# Substitutions in a minibinder against an Azospirillum YfiR family protein

The target was a YfiR family protein from Azospirillum.

Target sequence: MALGLALALAGVPGAGGGVGAASAEPLEAAVKATFLYKFIAFVSWPQTAFAAADSPFRLCVEGSDPFGELLDRAVAGQSAGGRPIELVRRPQFEKGAGCHVLYGTAPMDRLRGEPVLTVSDADAPGGSGAGAVITFMLREDRVRFVIDAAAAQDNRLAISSKLMSLAVRQ

Starting binder sequence: MIEEAERLLERLERTDDPEERRRLIERLRRVFRRFKRSEEARDPENRRRMRRLKYRFIMRFLEGGFQDEFELEQLFRMANAFL

In silico complex, binder last:
Amino acid sequence: MALGLALALAGVPGAGGGVGAASAEPLEAAVKATFLYKFIAFVSWPQTAFAAADSPFRLCVEGSDPFGELLDRAVAGQSAGGRPIELVRRPQFEKGAGCHVLYGTAPMDRLRGEPVLTVSDADAPGGSGAGAVITFMLREDRVRFVIDAAAAQDNRLAISSKLMSLAVRQ
Amino acid sequence: MIEEAERLLERLERTDDPEERRRLIERLRRVFRRFKRSEEARDPENRRRMRRLKYRFIMRFLEGGFQDEFELEQLFRMANAFL
Repeated sequence: MALGLALALAGVPGAGGGVGAASAEPLEAAVKATFLYKFIAFVSWPQTAFAAADSPFRLCVEGSDPFGELLDRAVAGQSAGGRPIELVRRPQFEKGAGCHVLYGTAPMDRLRGEPVLTVSDADAPGGSGAGAVITFMLREDRVRFVIDAAAAQDNRLAISSKLMSLAVRQ
Repeated sequence: MIEEAERLLERLERTDDPEERRRLIERLRRVFRRFKRSEEARDPENRRRMRRLKYRFIMRFLEGGFQDEFELEQLFRMANAFL
């Protein structure tokens, strides 16, 4: 019940300008949240990305948050590499903010070289964040994604061949 | 089809057996997919009910850690089946 209540499905009434299209966005957001969480298990960060052995894994959402409580519930009580996952939301994150994953739609080039898995969304209002390592897209009514291998390398991230194989070819 | 989906989801929420969980998830996927073309789907109330069940499943899936029981490609395919 409460989960179906996130519920928030019912809570996306105004996001789509009041048309029926808004009713589909909650499921799309839930699918993307599933992907975003799962990416973590298939990417490796350098040890220097963490201040201490028990430092949290920081999942950051920049600007407009399409996930709402979906992401909170998805990460509650969960760990990444033995680290508790900390969900942080801000209008903007600067270099050195300590994010390990950052989802947003602003240009990501400012984070080049930082050990951050930058994730954006080609279908978000206003476009996608240029230079993101992973970019979500809808293709044939399915959530897909592309991976910029050069951006991943610049950020010192190792992406598993399994995850690479599932990305859309550019 | 809504009642079937409700029963399957209730069973899914109670089981601790990974094999039963996988079978129930597959049955749910088929019910959700067939619902889109069904007579039941023409009623807006039924569409809302099914959408709530799909959301309940995804959230249970995420909170329950079930995604760790699936291969990566299978997980992505399953998640997309709800759109």

No binding measurements enter this document; every structure and effect was computed.

Step 1. A was changed to I at position 81 in binder helix 4, where the alanine had no stable target contact. Relative to the starting design, this was predicted to give a better binder, and the variant became the current lead. I81 only grazed target R142, but the pose shifted. Binder I58 and L62 gained packing on target V31 and A33, and binder F61 gained a backbone hydrogen bond to target K38, while other contacts, including the salt bridge from binder D68 to K38, were lost. The benefit may have come from this reseating.

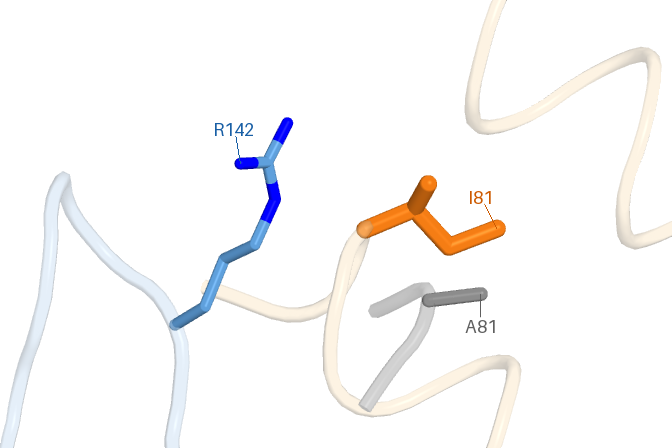
A to I at position 81 beside target R142, with the old binder laid onto the new pose, the old side chain gray, the new one orange and target residues blue. Here and below, any dashes link polar atoms that lie close in one sampled model; the description keeps to bonds found in a majority of the models.

Step 2. N was changed to Q at position 80 in helix 4. The asparagine had packed against and hydrogen bonded to target R142 and R144. No effect on affinity was expected, and the current lead was kept. Q80 retained only the packing on R142, suggesting that the hydrogen bonds contributed little net stability.

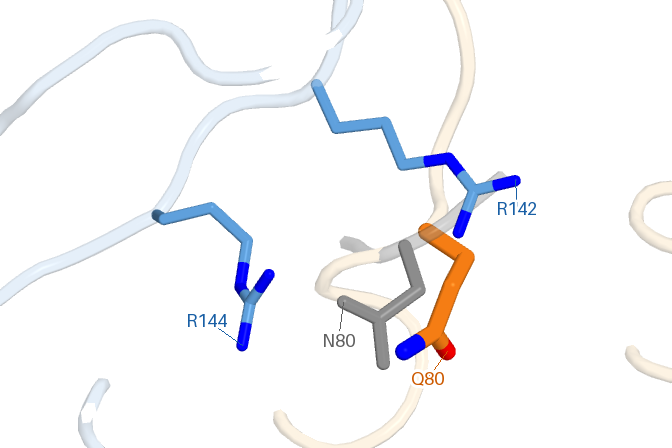
N to Q at position 80, with target R142 and R144.

Step 3. A to M at position 79 was combined with N to Q at position 80. In helix 4, A79 had rested on target F35, and N80 on target R142 and R144. Per the model, the pair probably raised affinity, and both were carried forward. M79 reached target T34 as well as F35, whereas Q80 only brushed R142. Since the glutamine alone had been neutral, the likely source was methionine, whose long nonpolar chain could cover more of the target helix.

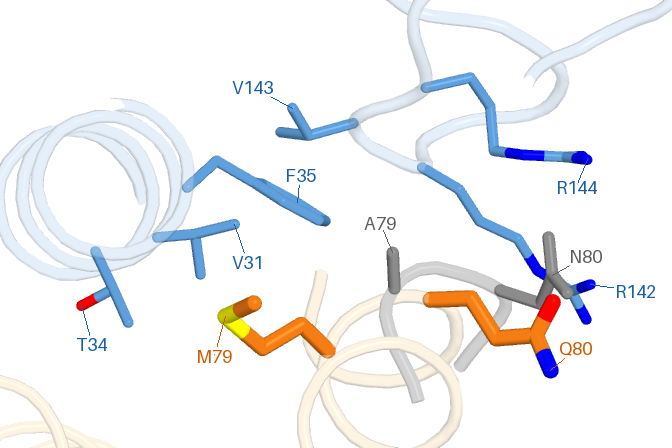
A to M at position 79 and N to Q at position 80, with target T34, F35, R142 and R144.

Step 4. Y to S at position 55 and I to V at position 58 were made together in helix 3. Y55 had packed on target L27 and A30, and I58 on target A30 and V31. Relative to the current lead, the predicted result was a far poorer binder, and it was discarded. S55 made only glancing contact with target E25, P26 and L27, V58 kept only A30, and the pose shifted. Shrinking both side chains probably left this nonpolar patch poorly covered, although the step did not separate their effects.

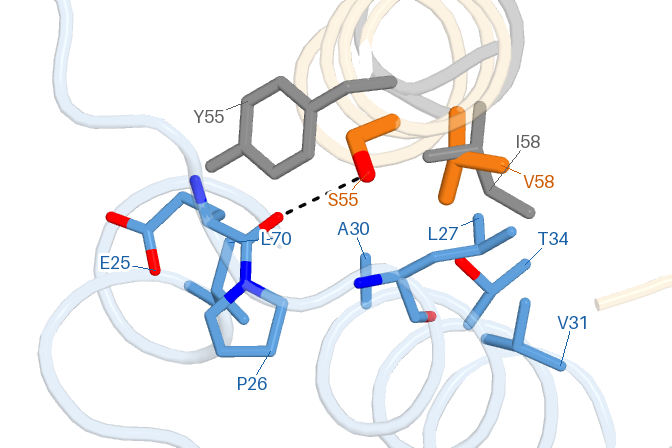
Y to S at position 55 and I to V at position 58, with target P26, L27, A30 and V31.

Step 5. E was changed to G at position 63 in helix 3, where the glutamate had packed on target R73 and formed a salt bridge with it. The predicted effect on affinity was strongly detrimental, so E63 stayed. G63 scarcely reached target R73 and A74, and the backbone hydrogen bond from binder F61 to target K38 disappeared. Both the missing charge pair and glycine's tendency to loosen a helix could have contributed.

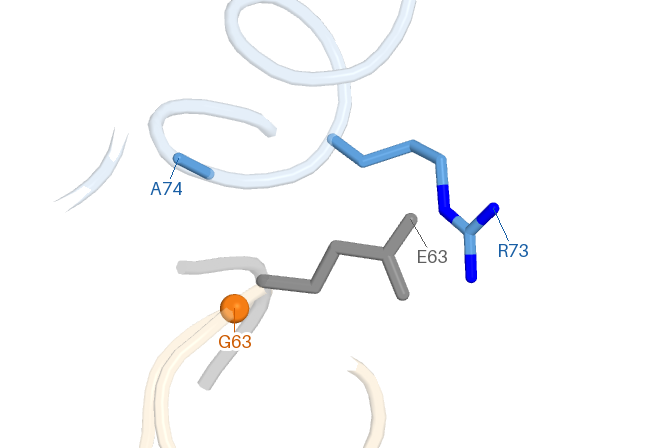
E to G at position 63, with target R73 and A74.

Step 6. M was changed to V at position 79, which had packed on target T34 and F35. Per the model, this probably lowered affinity substantially, and methionine was retained. V79 touched target V31 and F35 but not T34, and binder F76 lost contact with target F145. With alanine also less favorable here, the site appeared to reward a long, flexible side chain over a short one.

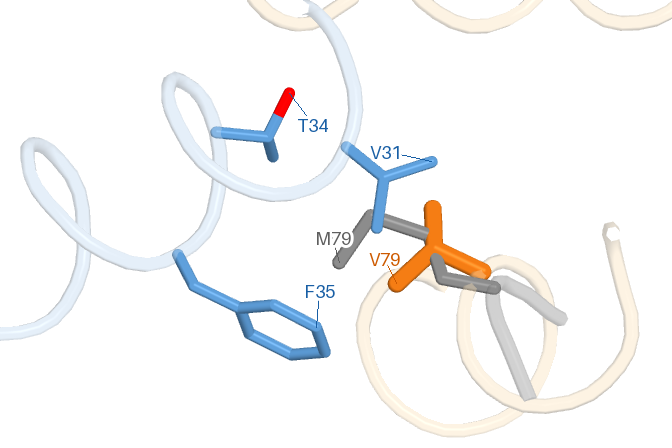
M to V at position 79, with target V31, T34 and F35.

Step 7. L was changed to F at position 83, the binder's C-terminus, which had packed on target L27, E28 and V143. Relative to the current lead, the variant was predicted to be a much poorer binder and was dropped. F83 kept those partners and added target D141 and R142, and binder R51 gained a salt bridge to target E25. These contacts did not explain the decline; the rigid ring may have fitted less well than leucine.

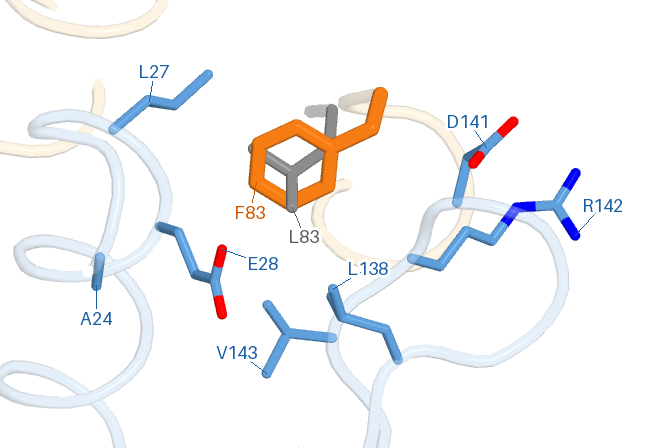
L to F at position 83, with target L27, E28, D141, R142 and V143.

Step 8. R to W at position 52 in helix 3 accompanied F to L at position 76 in helix 4. R52 had merely skimmed target V19, while F76 had sat among target F35, K38, F39, F42, F145, L163 and L166. The expected effect on affinity was detrimental, and neither substitution was kept. W52 had no lasting target contact, and L76 retained only F35, F42 and L166. Underfilling this aromatic-rich pocket was a plausible cause, though a role for the tryptophan could not be excluded.

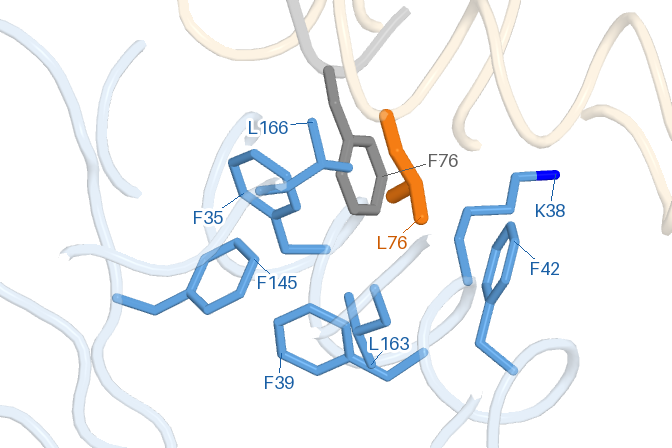
F to L at position 76, with target F35, K38, F39, F42, F145, L163 and L166.

Step 9. E was changed to L at position 73 in helix 4. The glutamate had formed a salt bridge with target K162 and packed on target L166. Per the model, the substitution probably boosted affinity greatly, and this variant became the current lead. L73 packed on target F42 and K162. Nonpolar contact with the ring and the lysine's hydrocarbon chain apparently outweighed the salt bridge, perhaps because a carboxylate was costly to desolvate beside the hydrophobic pocket.

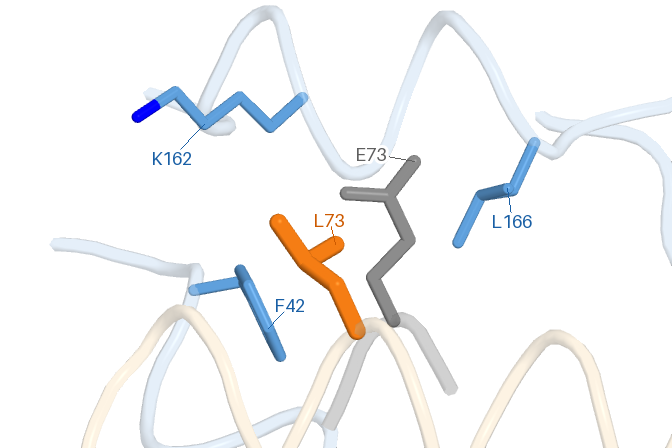
E to L at position 73, with target F42, K162 and L166.

Step 10. I was changed to V at position 58, which had packed on target A30 and V31. Relative to the current lead, this gave an equivalent binder in the prediction, and isoleucine stayed. V58 kept both partners, so the extra carbon seemed dispensable. Although the lead had since changed, this pointed to the removal of Y55 as the main cost in step 4.

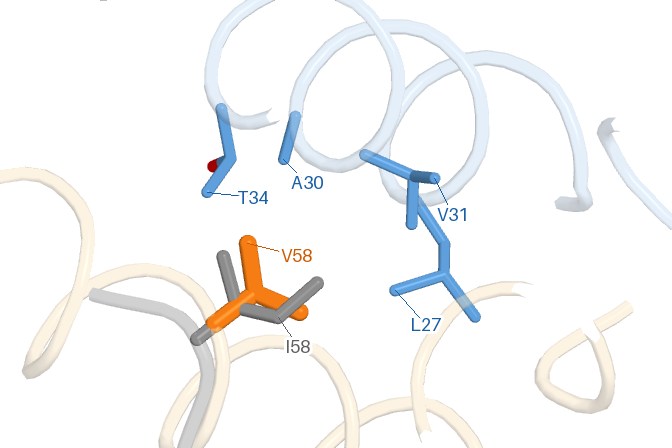
I to V at position 58, with target A30 and V31.

Step 11. K was changed to E at position 36 in helix 2, where the lysine had lain near the like-charged target R142. The predicted effect on affinity was negligible, and the substitution was not adopted. E36 formed no persistent target contact. Any repulsion from the lysine was presumably weak, or its relief was offset by the acidic target residues E140 and D141.

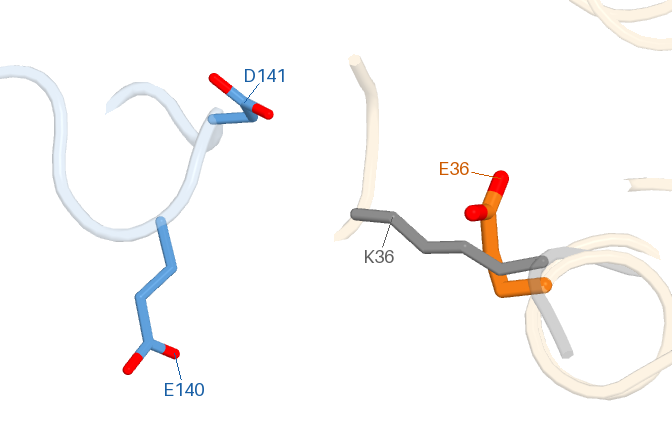
K to E at position 36, with target E140 and D141.

Step 12. M to L at position 78 in helix 4 was paired with L to M at position 83. M78 had no stable target contact, while L83 had packed on target L27, E28, D141 and V143. Per the model, the pair probably reduced affinity, and the current lead stood. L78 stayed off the interface and M83 kept leucine's partners, but binder L75 and M79 lost packing on target K38 and V31. Helix 4 may have sat less snugly, though neither substitution was isolated.

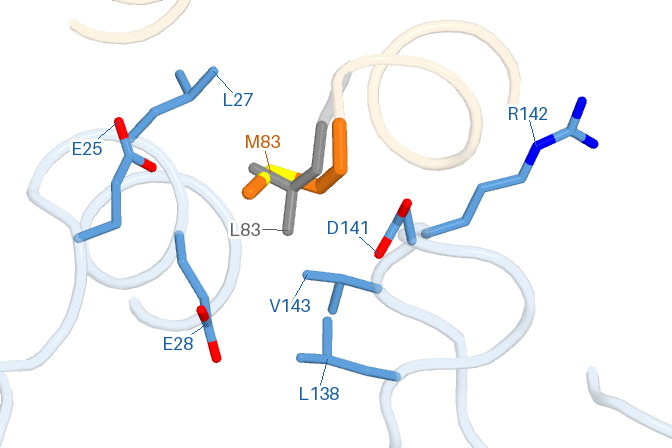
L to M at position 83, with target L27, E28, D141 and V143.

Step 13. Q to N at position 80 was combined with L to F at position 83. Q80 had hydrogen bonded to the backbone of target L166, and L83 had packed on target L27, E28, D141 and V143. Relative to the current lead, a far poorer binder was predicted, and both were rejected. N80 made a backbone hydrogen bond to target R142, while F83 gained R142 but left L27 and E28. Given steps 2 and 7, phenylalanine was the likelier cause.

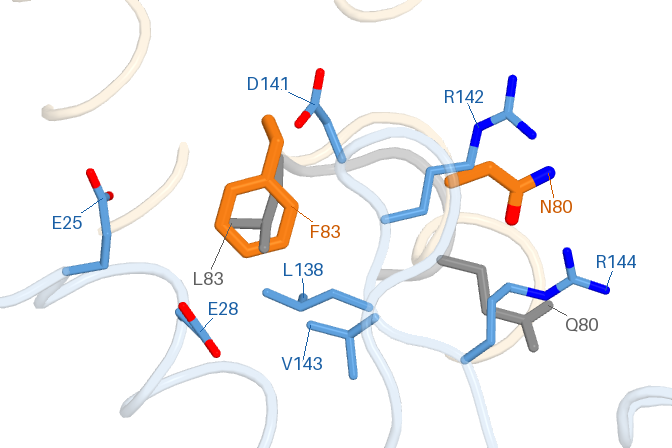
Q to N at position 80 and L to F at position 83, with target E28, D141, R142 and V143.

Step 14. F was changed to L at position 66, in the loop between helices 3 and 4. The ring had packed on target Y37, K38, I40, A41 and I85. The computed effect on affinity was detrimental, so F66 remained. L66 kept Y37 and K38 and touched target A80, but lost I40, A41 and I85. Leucine was probably too small to span this largely nonpolar surface.

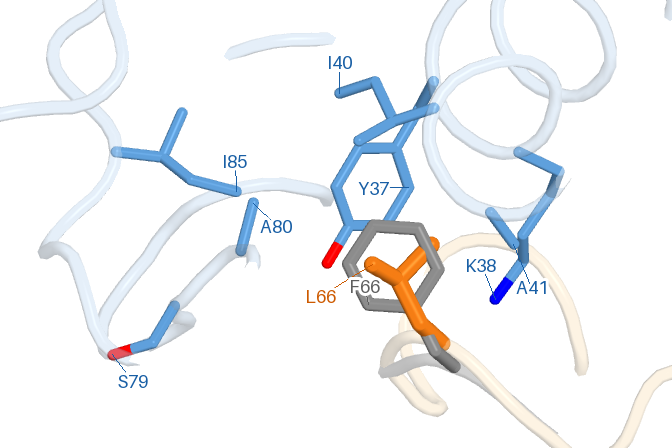
F to L at position 66, with target Y37, K38, I40, A41, A80 and I85.

Step 15. I to V at position 58 was paired with L to M at position 83. I58 had packed on target A30 and V31, and L83 on target L27, E28, D141 and V143. Per the model, this probably weakened binding, and it was not carried forward. Both new residues kept those partners, and M83 added target R142, but binder L75 again lost target K38. Because valine alone had been neutral, methionine was implicated, possibly because its flexible chain anchored the terminus less firmly.

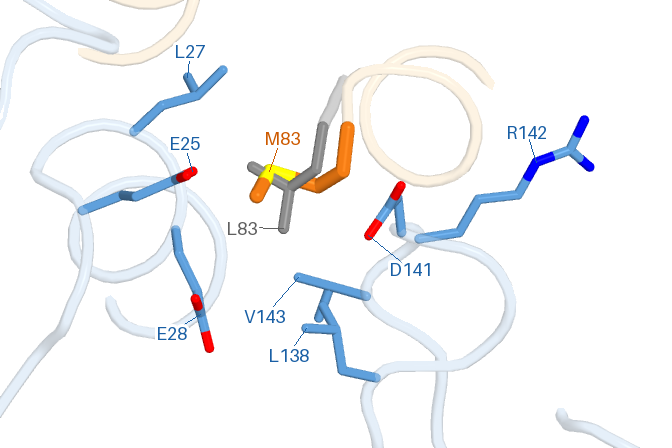
L to M at position 83, with target L27, E28, D141, R142 and V143.

Step 16. F was changed to L at position 76, this time alone. The ring had contacted target F35, K38, F39, F42, L163 and L166. Relative to the current lead, the modelled variant was a much poorer binder and was set aside. L76 no longer reached F39 or L163, as in step 8, supporting the inference that the pocket needed the bulk and flat face of an aromatic ring.

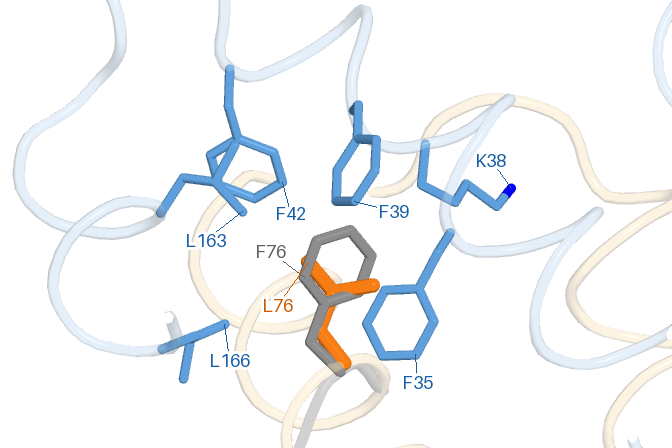
F to L at position 76, with target F35, K38, F39, F42, L163 and L166.

Step 17. Q was changed to I at loop position 67, which had hydrogen bonded to target K38. The expected effect on affinity was unfavorable, and glutamine was kept. I67 found no steady partner on the target. The substitution probably removed a hydrogen bond acceptor from the lysine without supplying packing in return.

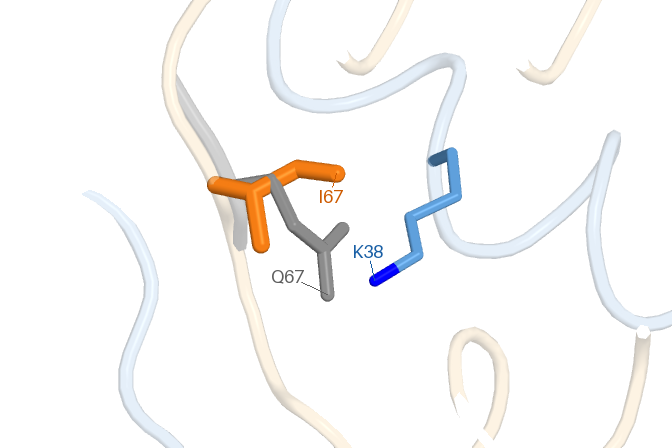
Q to I at position 67, with target K38.

Step 18. F was changed to S at position 66, which had covered target Y37, K38, I40, A41 and I85. Per the model, this probably lowered affinity, and the current lead was unchanged. S66 made no sustained target contact, and binder G65 lost its backbone hydrogen bond to K38. As with leucine, the smaller residue left the patch less covered; the ring may also have helped to position the loop.

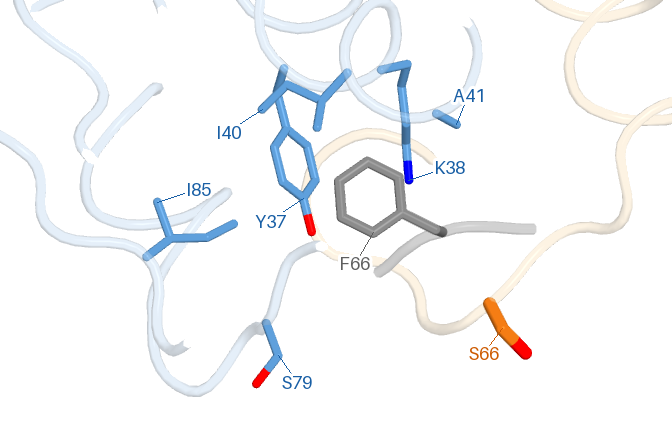
F to S at position 66, with target Y37, K38, I40, A41 and I85.

The best design overall was that of step 9, carrying E to L at position 73, A to M at 79, N to Q at 80 and A to I at 81. It was predicted to bind far better than the starting design, with a confidently modelled interface.

Final binder sequence: MIEEAERLLERLERTDDPEERRRLIERLRRVFRRFKRSEEARDPENRRRMRRLKYRFIMRFLEGGFQDEFELLQLFRMMQIFL

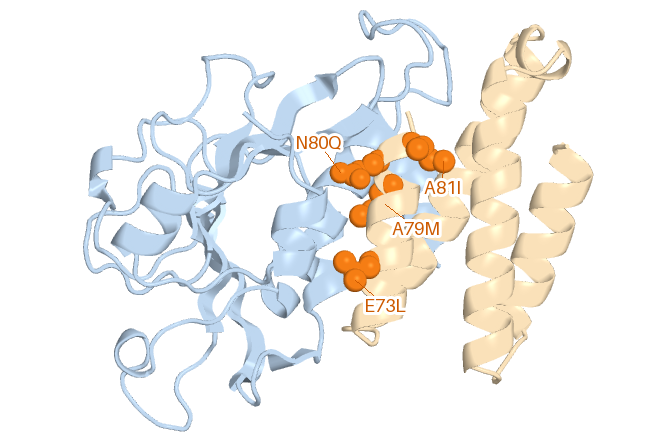
The final complex, with the target pale blue, the binder pale orange and side chains differing from the start as orange spheres.

Overall, the predictions favored well-fitted nonpolar side chains on binder helices 3 and 4 and the loop between them. Phenylalanine was preferred at position 76, in the pocket around target F35, F39, F42 and L163, and at position 66, against target Y37, I40, A41 and I85. Leucine suited position 73 beside target F42, methionine suited position 79 over target T34 and F35, and leucine suited position 83 between target L27 and V143. Tyrosine at position 55 appeared important against target L27 and A30, and isoleucine was favored over alanine at position 81 despite little direct contact.

The polar residues worth keeping were binder E63, paired with target R73, and binder Q67, which joined the backbone of binder F61 and G65 in hydrogen bonding to target K38. Positions 36, 58 and 80 tolerated the alternatives tried. The predictions argued against smaller residues at 66, 76 and 79, and probably at 55; against glycine at 63, isoleucine at 67 and glutamate at 73; and against phenylalanine, and probably methionine, at 83, even where these added contacts.